The target is a MarR family DNA-binding transcriptional regulator from Microbacterium, with this sequence: MIDALRVLDGVMRLADLVQRDMAEPFAGTSLTMSRAALLWVLHSTGPSTQQALATALDVTPRNITGLVDGLEASGHVARAPHPIDRRATLVTLTDLGSEVMQQMVAQREHMADDLVAELTPAEREALSAGLEKLADRYETMLAAREGKGSP

The starting binder is a 125-residue nanobody, numbered sequentially along its chain: EVQLLESGGGLVQPGGSLRLSCAASGRTFSLLIVGWFRQAPGKGREFVATINGDDGLTYYGDSVKGRFTISRDNSKNTAYLQMNSLRAEDTAVYYCAAEDKRRKVRPFGDVFSYWGQGTQVTVSS

Modelled complex:
Amino acid sequence: MIDALRVLDGVMRLADLVQRDMAEPFAGTSLTMSRAALLWVLHSTGPSTQQALATALDVTPRNITGLVDGLEASGHVARAPHPIDRRATLVTLTDLGSEVMQQMVAQREHMADDLVAELTPAEREALSAGLEKLADRYETMLAAREGKGSP
Amino acid sequence: EVQLLESGGGLVQPGGSLRLSCAASGRTFSLLIVGWFRQAPGKGREFVATINGDDGLTYYGDSVKGRFTISRDNSKNTAYLQMNSLRAEDTAVYYCAAEDKRRKVRPFGDVFSYWGQGTQVTVSS
Repeated sequence: MIDALRVLDGVMRLADLVQRDMAEPFAGTSLTMSRAALLWVLHSTGPSTQQALATALDVTPRNITGLVDGLEASGHVARAPHPIDRRATLVTLTDLGSEVMQQMVAQREHMADDLVAELTPAEREALSAGLEKLADRYETMLAAREGKGSP
Repeated sequence: EVQLLESGGGLVQPGGSLRLSCAASGRTFSLLIVGWFRQAPGKGREFVATINGDDGLTYYGDSVKGRFTISRDNSKNTAYLQMNSLRAEDTAVYYCAAEDKRRKVRPFGDVFSYWGQGTQVTVSS
């Protein structure tokens, strides 16, 4: 009866806490959450074109250009020629960008361990499975709205 | 959903070669980015290689560049990892991973949604 609302409220509260916590390490630095997400994509999948990054991050071409320019200026990424299509440019991690990503991965692992420390293995598995189902359901709901177009 | 099945692992002598296969089912393969990862005992999962579906662009980890080649055959829904000049430090379980390149990535989440069960590669004399 109220279990559905408790679940929704819990997800929203946790998401808010996590978002505020993730923003704190970037305060006063050249990195924003958006720039860090771009580095995460490069760390996870390797060099990418700006178009691929814009798709992965769901941002406009102008927005992705600004993110890449900022990260290049701060020394976290570099542009390189595409090895097959000479008209295309790849965005790659520099050594500094890779070091930042290694630190972020370690911090993410520590936060994840601390977050679930009081859960039993069974509770962790049930929660993980439940969250996956909710995310899949919500993605389906969003896709249905986009597929029907605008009002 | 995508199901991935690795094959081609085994025991090989140093300097030898193996070809791993990753067969995909359940979704159109041509739009997937495919990657290979490996995990040696007691170590974290290491990036090995990726190949994009749309432009065929490949990328390799520094430890394998020049020795390994990733490729794909969209008509067979299969990706391959050709491993040459194998060394003892290449011993690991090798995992195939895949993701739909059109899917939006969540910041700091796992980029690859689909993983195989892994295939063992052992390089020993």

Every structure and outcome here is computed; none comes from measurement.

The binder's CDR3 lies against the target's helices, with F108 among target M22, M33, A36, W40 and M104. Binder V105 and G109 hydrogen-bond through their backbones to target A56 and W40. In CDR2, T50 bonds to the backbone of target T45, while D55, L57 and Y59 meet the target's loops around P47 and H82.

What happens to predicted affinity when L32Y in CDR1 and R106I in CDR3 enter the binder?

Result: It rises. Neither position holds a steady target contact before or after, so the contacts do not explain the gain. Both changes carry forward into the current lead.

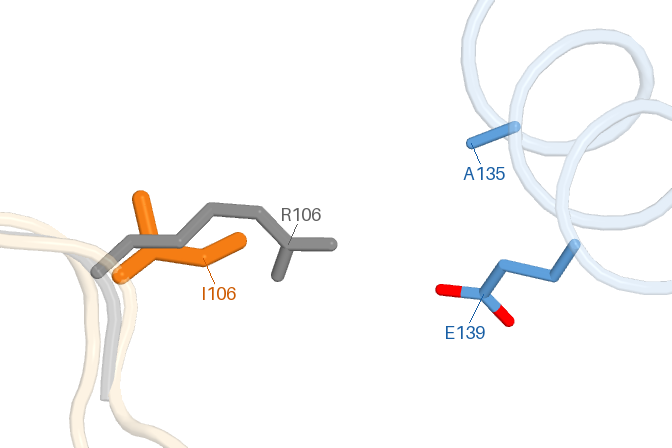
R106I near target A135 and E139, with the old side chain gray, the new one orange and target residues blue. Each close-up shows one of several predicted models, with close polar atoms joined by dashes; the description keeps to bonds found in a majority of the models.

What is the predicted effect of V111L, in CDR3, on binding?

Result: Negative, and strongly so. The valine packs against target S44 and T45, whereas the leucine variant has no reliable pose. The longer side chain may not fit so close to the helix.

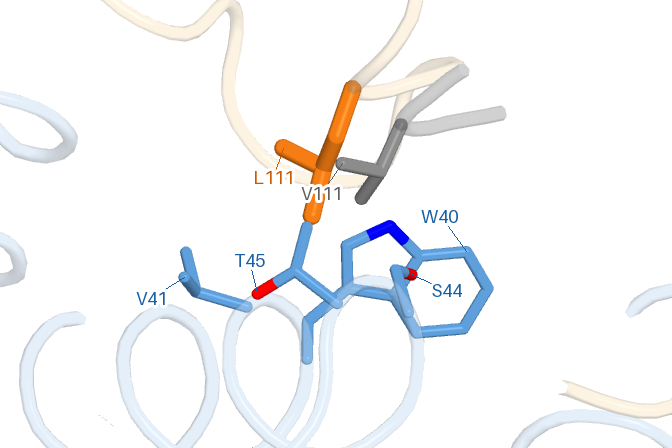
V111L with target W40, V41, S44 and T45.

Does E99M, in CDR3, leave the binder's predicted affinity intact?

Result: It actually increases. The glutamate has no lasting contact, while methionine brushes target T45 and A56. An uncharged side chain is plausibly easier to bury beside these small residues. M99 stays.

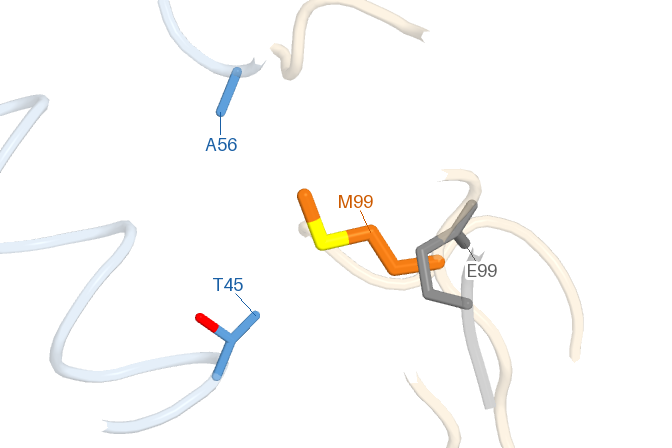
E99M with target T45 and A56.

Is the variant with F29S in CDR1 and P107I in CDR3 a predicted gain, loss or neutral for binding?

Result: Gain. Position 29 makes no steady contact either way. P107 touches only target A37, but isoleucine also reaches M33, A36 and M104, a nonpolar patch suited to it. The pose shifts: binder Y32 and K101 now rest on target T55, and Y32 bonds to the backbone of A56, while binder D55, L57 and F108 each lose a contact. The isoleucine is a plausible cause, though this trial cannot separate the changes. Both are kept.

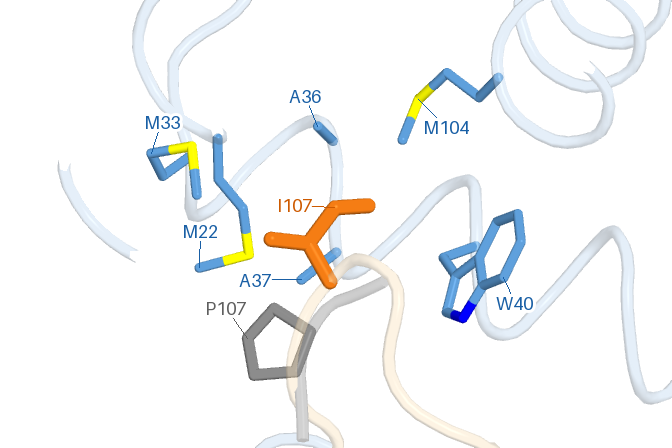
P107I with target M22, M33, A36, A37, W40 and M104.

Would a variant with I107H and V111I, both in CDR3, be predicted to bind less well than the current lead?

Result: Yes, far less well. No dependable pose emerges. Polar histidine may suit the nonpolar patch poorly, and isoleucine may crowd target W40 and S44, where V111 now sits. Either could be responsible.

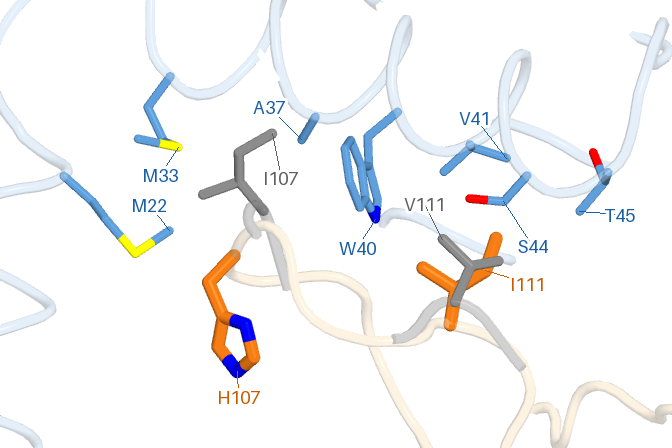
I107H and V111I with target M22, M33, A37, W40, V41, S44 and T45.

How do Y32L and M99E together change predicted affinity?

Result: They lower it sharply, and the binder cannot be placed with confidence. Leucine lacks the hydroxyl for Y32's bond to target A56, and glutamate puts a charge where M99 lies against target T45. Both residues were present at the start, so the shifted pose may depend more on their replacements.

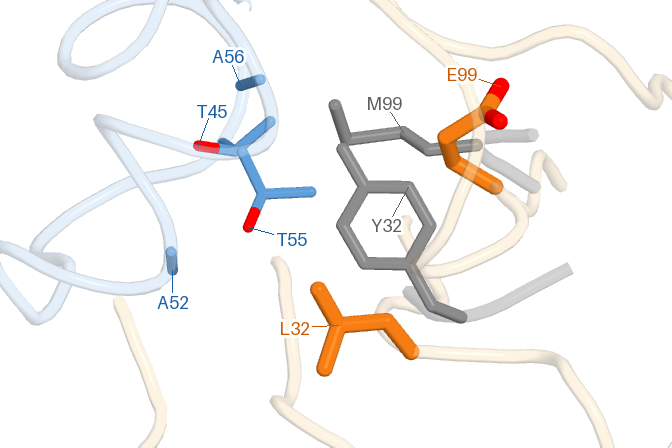
Y32L and M99E with target T45, A52, T55 and A56.

What happens to predicted affinity with L57S in CDR2 and Y114K in CDR3?

Result: It falls. Leucine packs against target H82, which the small serine only grazes. Y114 barely reaches target E139, while lysine forms salt bridges with E132 and D136. Binder V111 also loses contact with target W40. The lost packing may outweigh the new charge pairs.

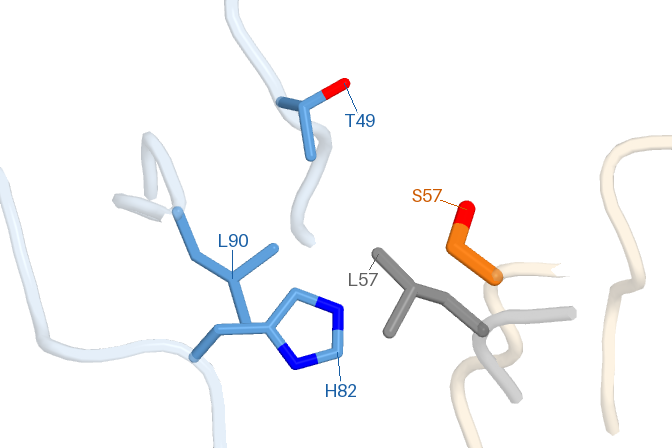
L57S with target T49, H82 and L90.

What is the predicted effect of R103H, in CDR3?

Result: Neutral. Histidine still lies against target E139 but gives up arginine's salt bridges to D136 and E139, suggesting that they add little. The current lead keeps R103.

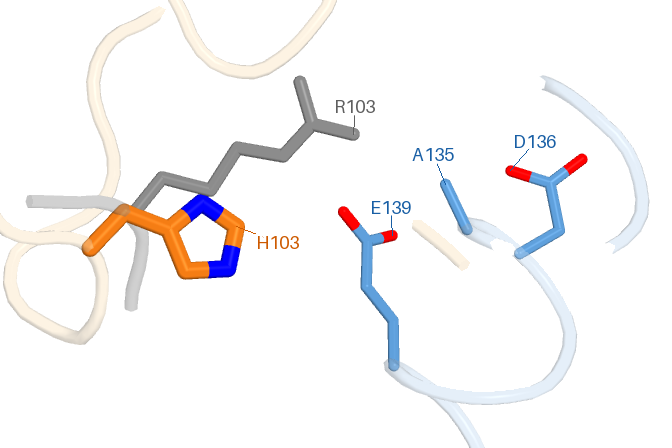
R103H with target A135, D136 and E139.

Do T50L in CDR2 and V105L in CDR3 leave predicted affinity intact?

Result: No, it drops steeply, with no trustworthy pose. Leucine cannot supply threonine's side-chain hydrogen bond to target T45. At binder position 105, extra length could crowd target V41 and A56 and disturb the backbone bond to A56. The blame cannot be divided.

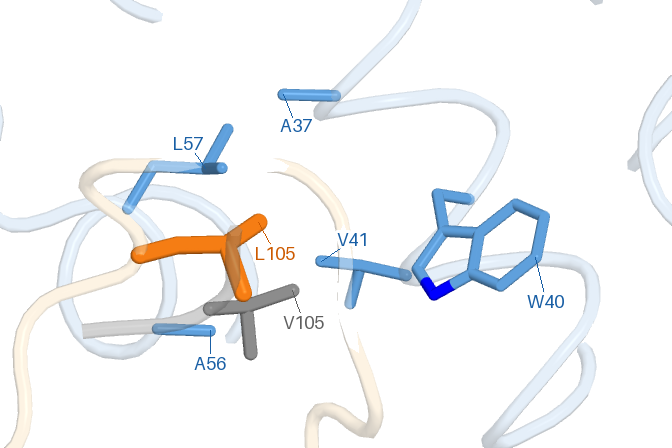
V105L with target A37, W40, V41, A56 and L57.

Is the CDR3 pair K104H and Y114R a predicted gain, loss or neutral?

Result: Loss, and a large one. K104 lies along target L57 and D58; histidine touches only D58, adding a hydrogen bond. R114 forms a salt bridge with target E139. Binder F108 trades target M111 for W40, which binder V111 loses, while Y32 and M99 each gain a contact. These mixed shifts do not clearly account for so large a fall.

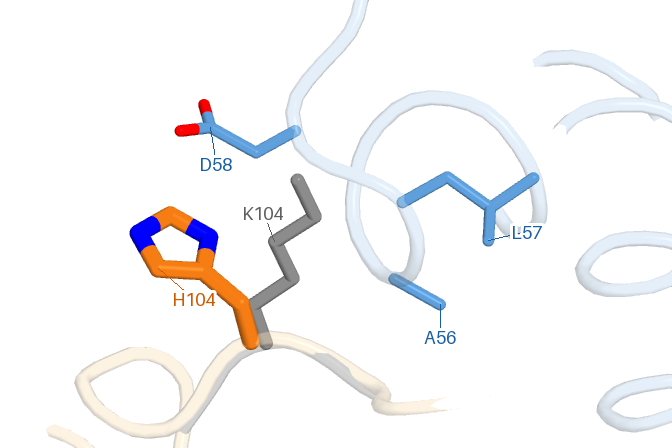
K104H with target A56, L57 and D58.

Would the L57Y variant, in CDR2, be predicted to bind less well than the current lead?

Result: No, it would bind better. Leucine touches only target H82, while tyrosine spans P47, H82, P83 and L90. A broad ring probably suits this surface of prolines and histidine, consistent with serine's weak contact here. Y57 carries forward.

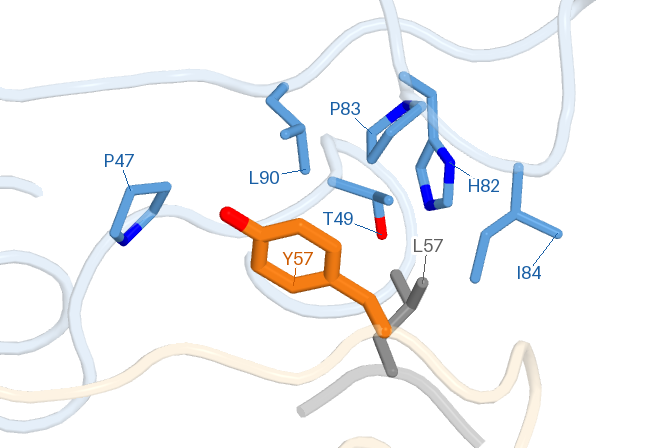
L57Y with target P47, T49, H82, P83, I84 and L90.

How do I33Y in CDR1 and G53L in CDR2 change predicted affinity?

Result: They leave it about the same. Tyrosine replaces a faint contact with target A52 by a hydrogen bond to S48, and position 53 has no steady contact in either form. The new bond may merely replace one to water. Neither change is kept.

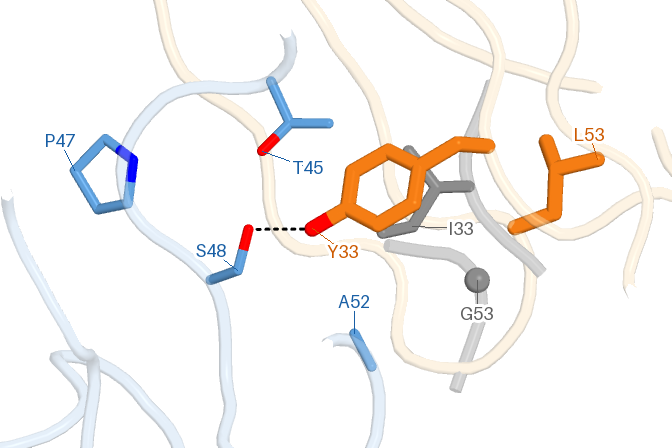
I33Y and G53L with target T45, P47, S48 and A52.

What happens to predicted affinity with Y32I in CDR1 and D110E in CDR3?

Result: It falls a long way. Isoleucine only skims target T55 and loses the bond to A56, and binder K101 leaves T55 too. E110 lacks aspartate's slight contact with target R108. This second loss involving Y32 suggests the tyrosine matters, though it was never replaced alone.

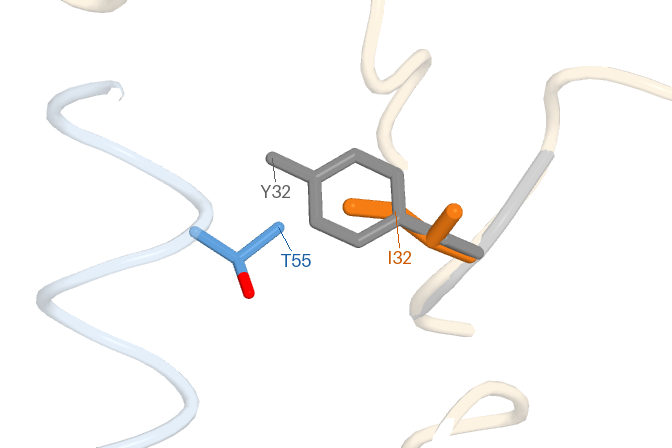
Y32I beside target T55, with the old binder laid onto the new pose.

What is the predicted effect of R103K?

Result: Neutral. Lysine keeps the positive charge and the salt bridge to target E139. As with histidine, the position appears tolerant, and R103 remains.

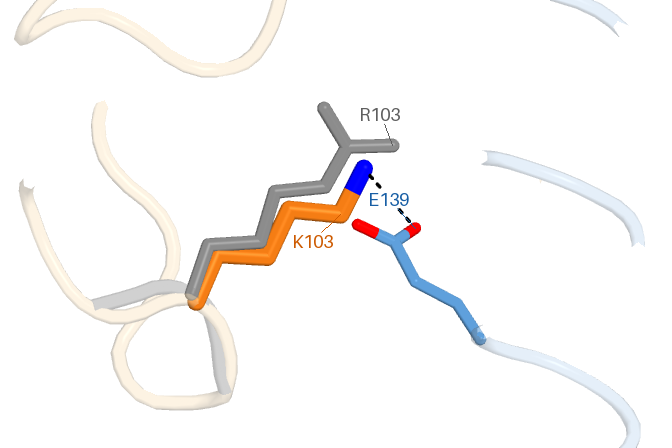
R103K with target E139.

Does I106Y, in CDR3, leave predicted affinity intact?

Result: Yes, it is intact. Both side chains only brush target W40, so the larger ring apparently finds nothing more to grip. I106 remains.

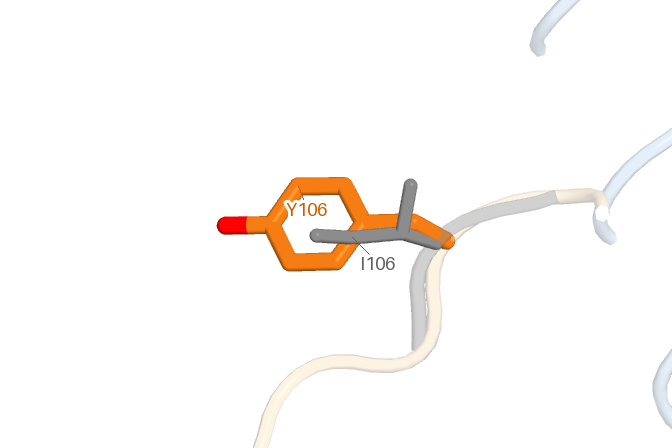
I106Y, with no target residue close enough to be drawn.

The best design overall carries F29S, L32Y, L57Y, E99M, R106I and P107I. It is predicted to bind far better than the start, with moderate confidence in the modelled interface. Its sequence is: EVQLLESGGGLVQPGGSLRLSCAASGRTSSLYIVGWFRQAPGKGREFVATINGDDGYTYYGDSVKGRFTISRDNSKNTAYLQMNSLRAEDTAVYYCAAMDKRRKVIIFGDVFSYWGQGTQVTVSS

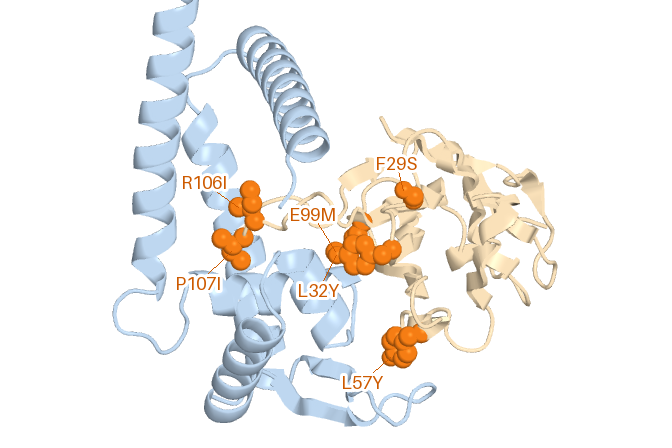
The final complex, with the target pale blue, the binder pale orange and side chains that differ from the start as orange spheres.

What, then, does this target want? The predictions favor a nonpolar CDR3 core: binder I107 against target M33, A36, A37 and M104, beside binder F108, which reaches target M22, M104 and M111 and was never varied. They favor compact valines at binder 105 and 111, and an uncharged methionine at 99. Around that core, they favor binder Y57 across target P47, H82, P83 and L90, binder Y32 at target T55 and A56, and binder T50 bonded to target T45.

Binder positions 103 and 106 tolerate the alternatives tried. The predictions argue against enlarging V111 and, less certainly because those changes came in pairs, against enlarging V105, replacing T50, Y32 or K104, shrinking position 57, or putting histidine at 107. New salt bridges from binder position 114 appear only in losing variants, so they look a poor substitute for close packing.